Student: The target is a histidine kinase from Bacillaceae, with this sequence: MSTFHQQAAEFKPTLQVVFESKLDEFRMLGFDTVSEDDLWECLVKTIWRKKEDEPRLFQLVEDILSLTVNDYMNYIRIEAFKSPAWQFGESV

The starting nanobody is: QLQLVESGGGLVQAGGSLRLSCTASGSAPFMGWFRQGPGKEREFVAVIFWYFEDFYYVDSVKGRFTISRDNAKNTLYLQMNSLKSEDTAVYYCAAEKGVFTSSPYWGKGTRVTVSS

In silico complex, binder last:
């Protein structure tokens, strides 16, 4: 049984232009080191984490376009607390 | 590929101060400092999440060390006050670009020696 994000991956070629638009938005706001793979992983671990239904193209487009720099940066902060390399999460 | 270059290490008397710098070749969402004392494993010292202006320190340096960043110069700083002999270490700058599926980027390190 495929997960939501595994099924969503089948739409990646169609979503490419949507991701390019989002990355341009991030770049215009001064965040030019973020990649498509970074945004995908963010979506998988946040918005799509608990989804169980079959993905629909319109929903995926809406999810990508709704992601803000603030949402992405908060995701990065949460991931840093999980990182064994940094080792500051629970003790901080 | 993000490159990090540390500077500002040296010899200082106990109770003294030293300021470390780390210049990055590009921006990263958070950057920090680690240190490795003689015969010890590398340990976390401090981190800044520049976007939120959040910072975290290991307990042993709280109140003595201050992490900061100059975004215009892409430079991370560590102001170290009230230095103790236990602060003797090679200090490494570290950064993450956004995906935590691999190791941080590391600088070469800068040596700090605190004498009594």
């Amino acid at each position: 049984m495929s997960t939501f994000h595994q099924q969503a991956a089948e739409f990646k070629p169609t979503l490419q232009v949507v991701f390019e638009s989002k990355l341009d938005e991030f770049r215009m706001l001064g965040f030019d080191t973020v990649s498509e793979d970074d945004l995908w992983e963010c979506l998988v671990k946040t918005i799509w984490r608990k989804k169980e239904d079959e993905p629909r193209l319109f929903q995926l487009v809406e999810d990508i376009l709704s992601l803000t720099v603030n949402d992405y940066m908060n995701y990065i902060r949460i991931e840093a607390f999980k990182s064994p390399a940094w080792q500051f999460g629970e003790s901080v | 590929q993000l490159q990090l270059v540390e500077s500002g290490g040296g010899l200082v008397q106990a109770g003294g101060s030293l300021r470390l710098s780390c210049t990055a070749s590009g921006s990263a969402p958070f950057m920090g400092w680690f240190r490795q004392g003689p015969g010890k494993e590398r340990e976390f010292v401090a981190v800044i999440f520049w976007y939120f202006e959040d910072f975290y320190y290991v307990d042993s340096v709280k109140g003595r060390f201050t992490i900061s960043r100059d975004n215009a110069k892409n430079t991370l700083y560590l102001q170290m006050n009230s230095l103790k002999s236990e602060d003797t270490a090679v200090y490494y700058c570290a950064a993450e670009k956004g995906v935590f599926t691999s190791s941080p980027y590391w600088g070469k390190g800068t040596r700090v020696t605190v004498s009594s």

Tutor: Every structure and every effect on binding here is a computational prediction, not a measurement.

Student: The first trial is Y51S. What does the binder's Tyr51 touch, and how does serine fare?

Tutor: Tyr51 lies against target Phe31, Val69, Asn70 and Met73. Predicted affinity falls with serine, and the binder can no longer be placed reliably. Serine is probably too small and polar to cover this largely hydrophobic patch.

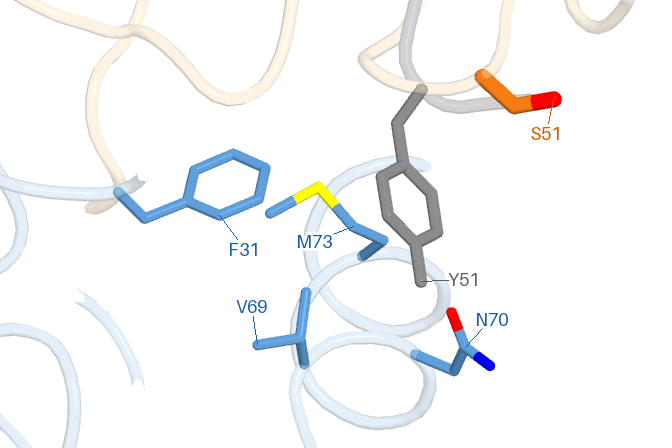
Y51S, with the old side chain in gray, the new one in orange, and target Phe31, Val69, Asn70 and Met73 in blue. Here and below, any dashes link polar atoms that lie close in one sampled model; some don't hold up in repeat predictions, and the text doesn't count them.

Student: Back on the starting design, what about S27R?

Tutor: Ser27 only grazes target Asp32 and Thr33. Arginine is predicted to be tolerated, with no gain, so it is not kept. It brushes target Leu29, Gly30, Phe31 and Thr33 but forms no salt bridge with Asp32, which may be why the charge adds nothing.

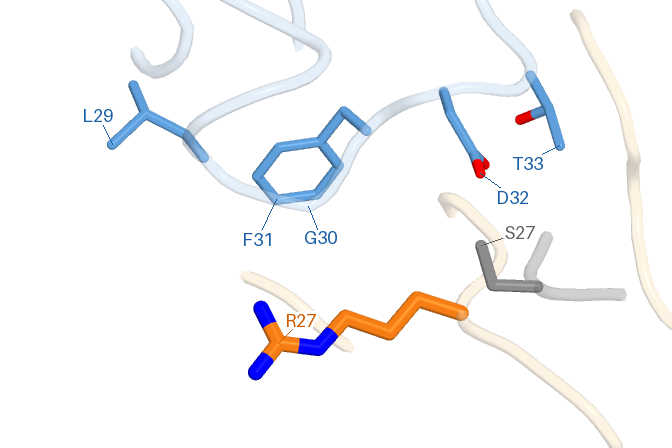
S27R beside target Leu29, Gly30, Phe31, Asp32 and Thr33.

Student: What happens with A28F?

Tutor: Ala28 has no consistent contact with the target. Predicted affinity rises with phenylalanine, making this the best design so far. The ring rests on target Thr33, and binder Ser27 gains hydrogen bonds to target Gly30, Asp32 and Thr33. The larger side chain may settle the loop where its neighbor can make those bonds.

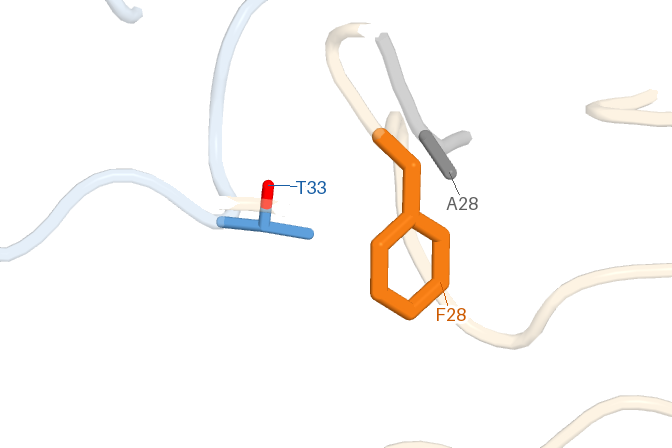
A28F next to target Thr33.

Student: With Phe28 carried forward, what does V47Y do?

Tutor: Val47 sits against target Trp86 and Phe88. Tyrosine is expected to hurt. It reaches the same rings, but binder Phe30 loses target Trp86, and binder Phe49 shifts from target Ala80 and Phe88 to Met73 and Ile76. The added bulk seems to displace its neighbors.

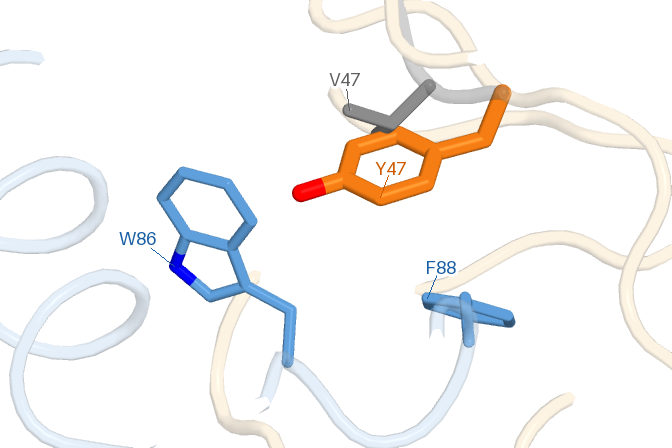
V47Y with target Trp86 and Phe88.

Student: And reversing a charge with K97E?

Tutor: In the best design so far, Lys97 touches target Thr33, forms a salt bridge with Asp38 and hydrogen-bonds through its backbone to Tyr72. Predicted affinity falls sharply, and no dependable binding geometry emerges. Glutamate likely replaces attraction to target Asp38 with repulsion.

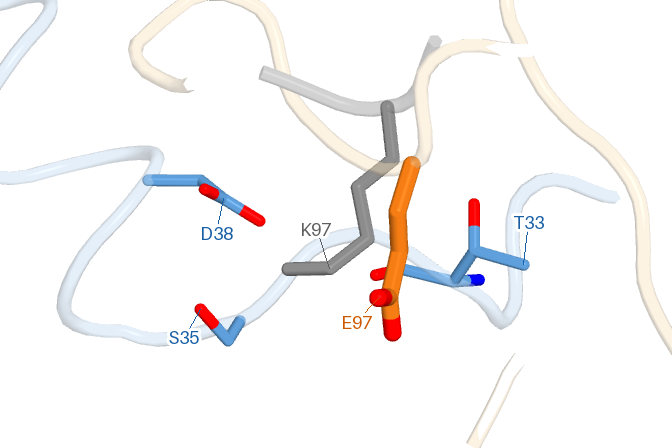
K97E laid onto the earlier design's pose, near target Thr33, Ser35 and Asp38.

Student: How does F30L fare?

Tutor: Phe30 contacts target Ile76, Ala80 and Trp86. Leucine is predicted to stabilize the complex and joins Phe28 in the best design so far. It keeps Ile76 and Trp86, while binder Pro29 gains target Phe31 and binder Phe49 gains target Met73 and Ile76. A smaller hydrophobic residue may let its neighbors fit more closely.

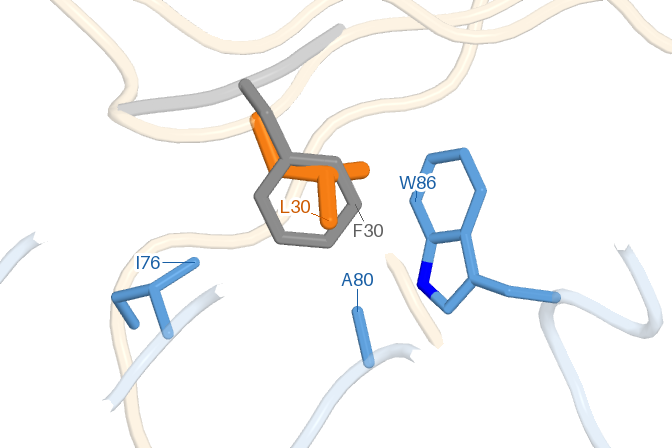
F30L among target Ile76, Ala80 and Trp86.

Student: What about V47K?

Tutor: Val47 still lies against target Trp86 and Phe88. Predicted affinity rises greatly, and lysine is carried forward. It presses against target Phe81 and Trp86 and hydrogen-bonds to the backbone of Trp86 and Phe88. Its slender carbon chain probably supplies packing without tyrosine's width, while its amino group reaches carbonyls that valine's side chain cannot bond to.

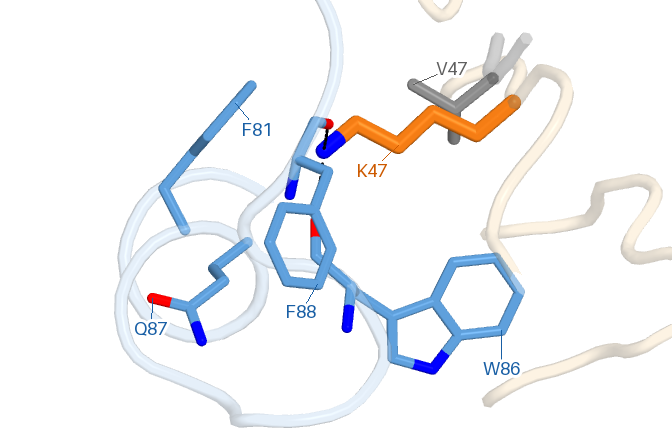
V47K with target Phe81, Trp86, Gln87 and Phe88.

Student: So the best design so far carries A28F/F30L/V47K. What does L30I do to it?

Tutor: Leu30 now contacts just Trp86 on the target. Isoleucine is predicted to be damaging. It adds target Ile76, but binder Phe49 loses that residue, and binder Gly98 and Val99 lose target Tyr75 and Glu41, respectively. Branching close to the backbone may disturb the neighboring loops, even though the size is unchanged.

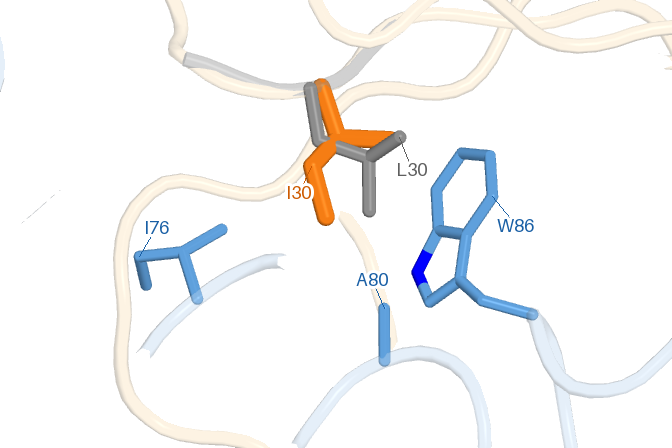
L30I near target Ile76, Ala80 and Trp86.

Student: What comes of D54W?

Tutor: Asp54 forms a salt bridge with target Arg77. Tryptophan is predicted to destabilize the complex severely, leaving the binder's position uncertain. Losing the charge pair is a likely cause, and the large ring may also be hard to accommodate.

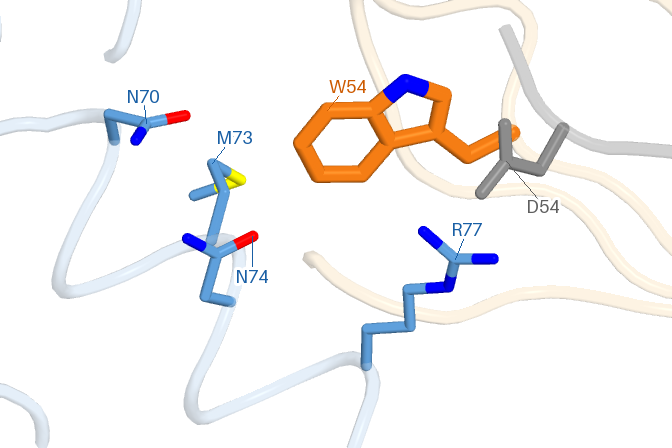
D54W beside target Asn70, Met73, Asn74 and Arg77.

Student: And F49L?

Tutor: Phe49 spans Ile76, Arg77, Ala80 and Phe81 on a target helix. Predicted affinity falls. Leucine reaches only target Met73 and Arg77, and binder Lys47 loses target Phe81. This stretch of helix seems to need a broad ring, so the exchange that suits position 30 does not transfer here.

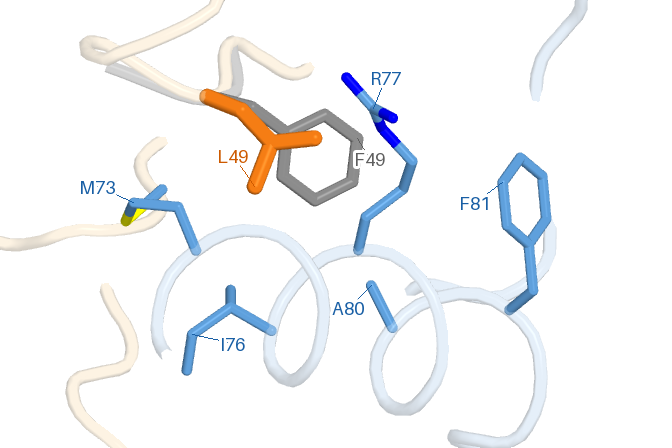
F49L against target Met73, Ile76, Arg77, Ala80 and Phe81.

Student: What does F28T show?

Tutor: Phe28 rests on target Thr33. Threonine is expected to hurt badly. It still touches Thr33, so the contacts do not explain the drop. Since alanine also does worse than phenylalanine, a large side chain may help shape this loop.

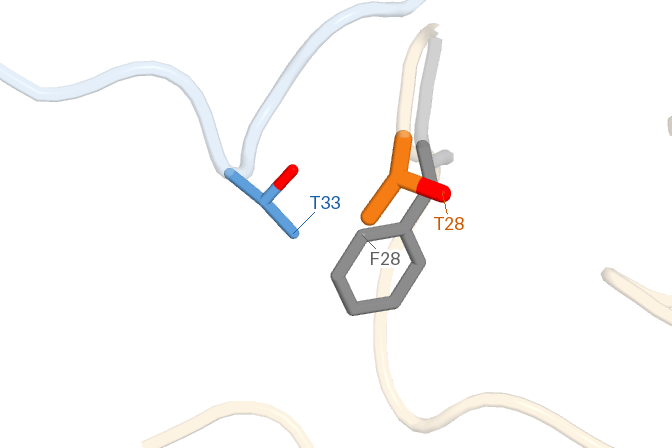
F28T next to target Thr33.

Student: How about its neighbor, with P29W?

Tutor: Pro29 nestles against target Met73 and Ile76. Predicted affinity falls steeply, with no trustworthy placement of the binder. Tryptophan may crowd the helix while also removing the backbone restraint that proline provides.

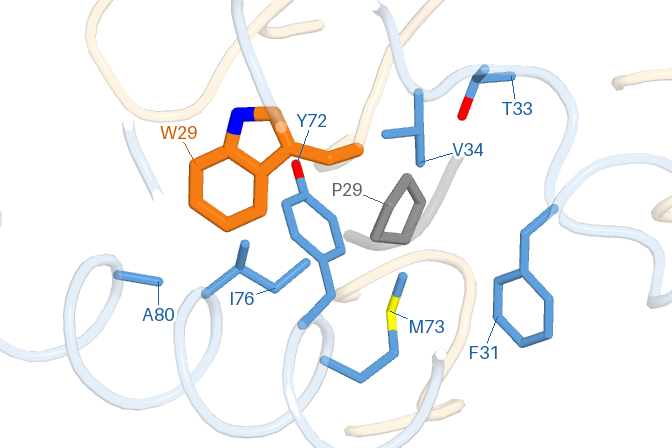
P29W with target residues including Phe31, Tyr72, Met73 and Ile76.

Student: What is the effect of A94D?

Tutor: Ala94 touches target Trp86. Aspartate is predicted to be very damaging. It remains against that ring, but binder Pro104 loses its own contact there. Burying a carboxylate beside tryptophan probably costs favorable interactions with water and gives little back.

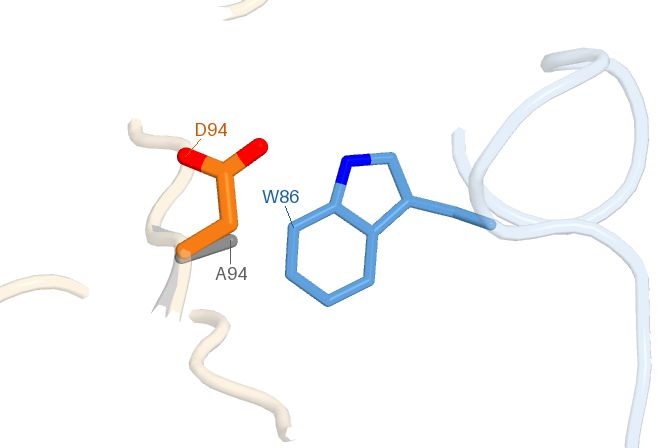
A94D beside target Trp86.

Student: And A95T, one position along?

Tutor: Ala95 makes only glancing contact with target Trp86. Threonine is predicted to destabilize the complex. It is just as marginal a contact, but binder Lys97 loses its hold on target Thr33, Asp38 and Tyr72. The branched side chain may shift the loop that follows, so a residue can matter while hardly meeting the target.

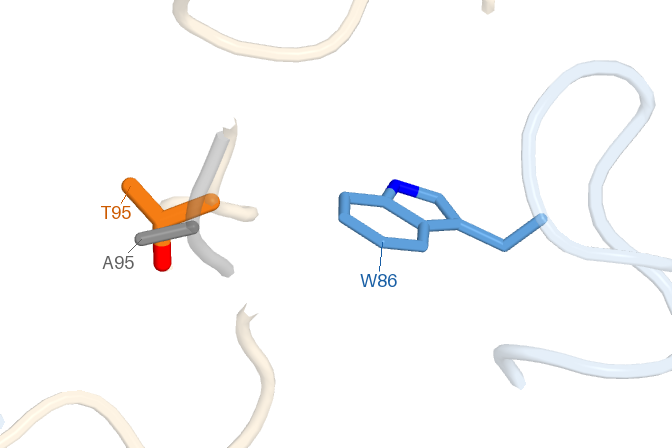
A95T near target Trp86.

Student: What happens with F52E?

Tutor: Phe52 lies along target Met73, Asn74 and Arg77. Predicted affinity is about unchanged, and Phe52 stays. Glutamate makes no lasting contact, and binder Tyr51 loses target Phe31, Val69 and Asn70. New packing may compensate: binder Pro29 meets target Phe31, and binder Phe49 and Trp50 meet target Met73.

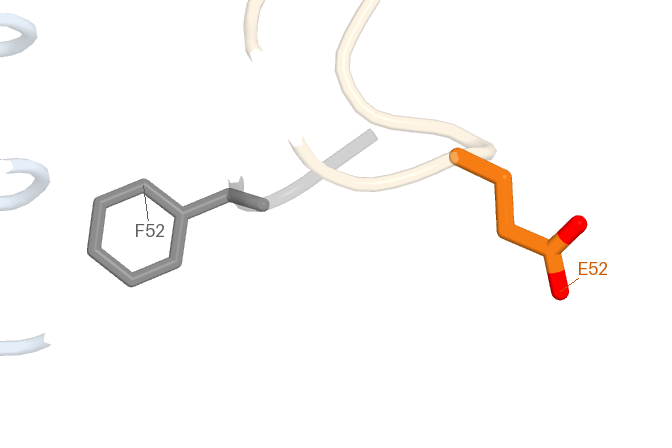
F52E with the old binder laid onto the new pose, and no target residue close enough to draw.

Student: What about F55V?

Tutor: Phe55 skims target Glu90, Ser91 and Val92. Valine is predicted to be tolerated but offers no advantage, so it is not adopted. It skims the same residues, suggesting that neither side chain contributes much at this edge.

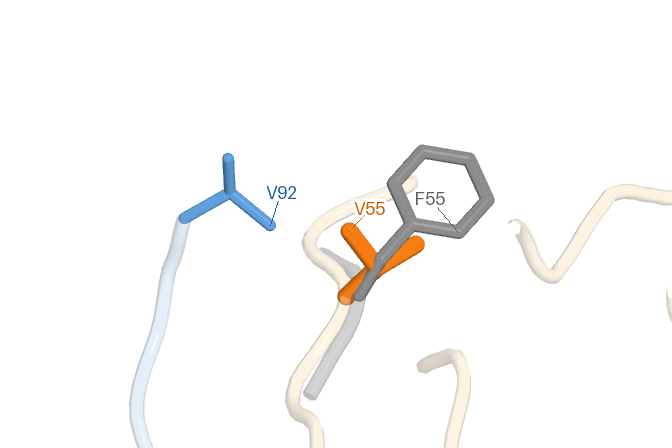
F55V near target Val92.

Student: How does K97L turn out?

Tutor: Lys97 now hydrogen-bonds to target Ser35, alongside its contacts with Thr33, Asp38 and Tyr72. Leucine is expected to hurt greatly. It keeps only Thr33, while binder Phe28 loses that residue and binder Val99 loses target Glu41. Together with K97E, this suggests that the position needs lysine's charged tip, and that simply avoiding repulsion is not enough.

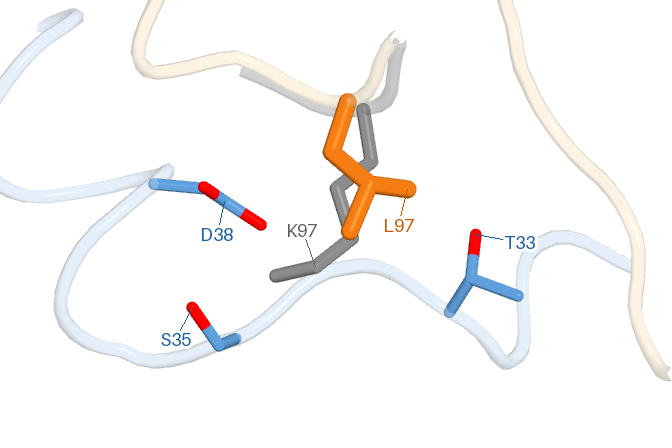
K97L with target Thr33, Ser35 and Asp38.

Student: And V99L?

Tutor: Val99 contacts target Glu41, and its backbone hydrogen-bonds to target Asp38. Predicted affinity falls a long way. Leucine loses both interactions and merely brushes target Asp38 and Ile76. The longer side chain may push the backbone out of bonding position.

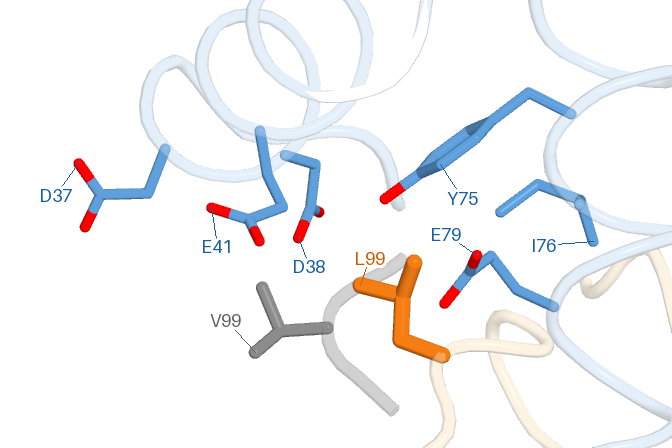
V99L among target Asp37, Asp38, Glu41, Tyr75, Ile76 and Glu79.

Student: What does S27D do?

Tutor: Ser27 hydrogen-bonds to the backbone of target Gly30, and through its own backbone to target Asp32 and Thr33. Aspartate is predicted to be damaging. The bonds to Asp32 and Thr33 survive, but the one to Gly30 goes, and the new carboxylate sits close to Asp32. Repulsion is plausible, and fits the tolerance for arginine in the starting design.

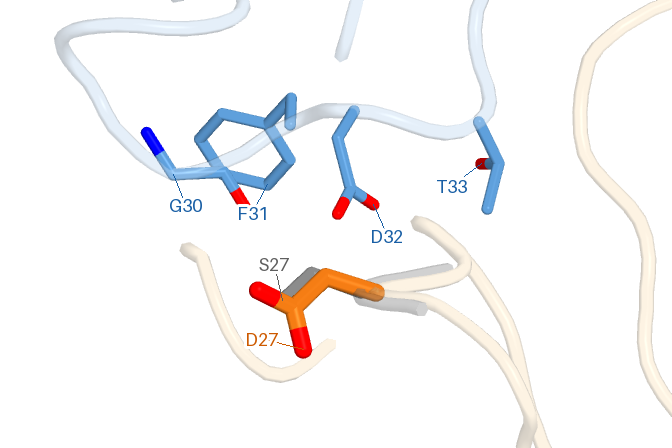
S27D beside target Gly30, Phe31, Asp32 and Thr33.

Student: Which design is best overall?

Tutor: The one carrying A28F/F30L/V47K, with a confidently modelled interface and predicted affinity far above the start. Its sequence is: QLQLVESGGGLVQAGGSLRLSCTASGSFPLMGWFRQGPGKEREFVAKIFWYFEDFYYVDSVKGRFTISRDNAKNTLYLQMNSLKSEDTAVYYCAAEKGVFTSSPYWGKGTRVTVSS

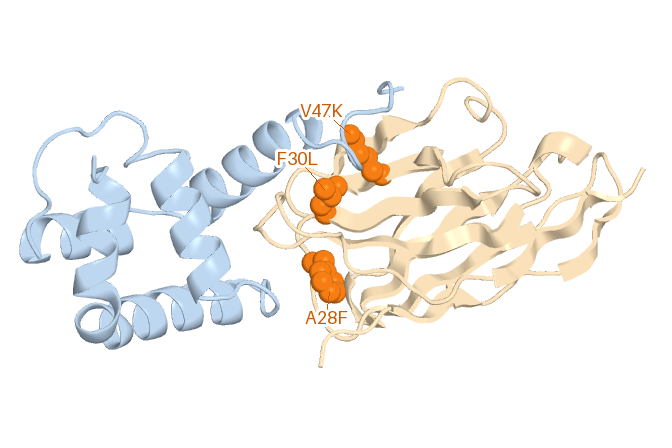
The final complex, with the target in pale blue, the binder in pale orange and the A28F/F30L/V47K side chains as orange spheres.

Student: What does this target want from a binder?

Tutor: The predictions favor close hydrophobic packing around target Trp86, with leucine at binder position 30 and a small, uncharged alanine at 94. Binder Lys47 adds both packing and hydrogen bonds to that target loop's backbone. Along the helix from target Val69 to Phe81, they favor binder Pro29, aromatic rings at 49 and 51, and Asp54 to pair with target Arg77.

Across the target's Gly30 to Glu41 stretch, they favor a large ring at binder position 28, hydrogen bonding from Ser27, a compact Val99, and a positive Lys97 facing target Asp38, apparently supported by a small binder Ala95. Binder positions 52 and 55 look more forgiving.

They argue against negative charge at binder positions 27, 94 and 97, bulky rings at 29, 47 and 54, and branching near the backbone at 30 and 95. Even a conservative exchange can lower predicted affinity, so each side chain is best judged by its neighbors' contacts as well as its own.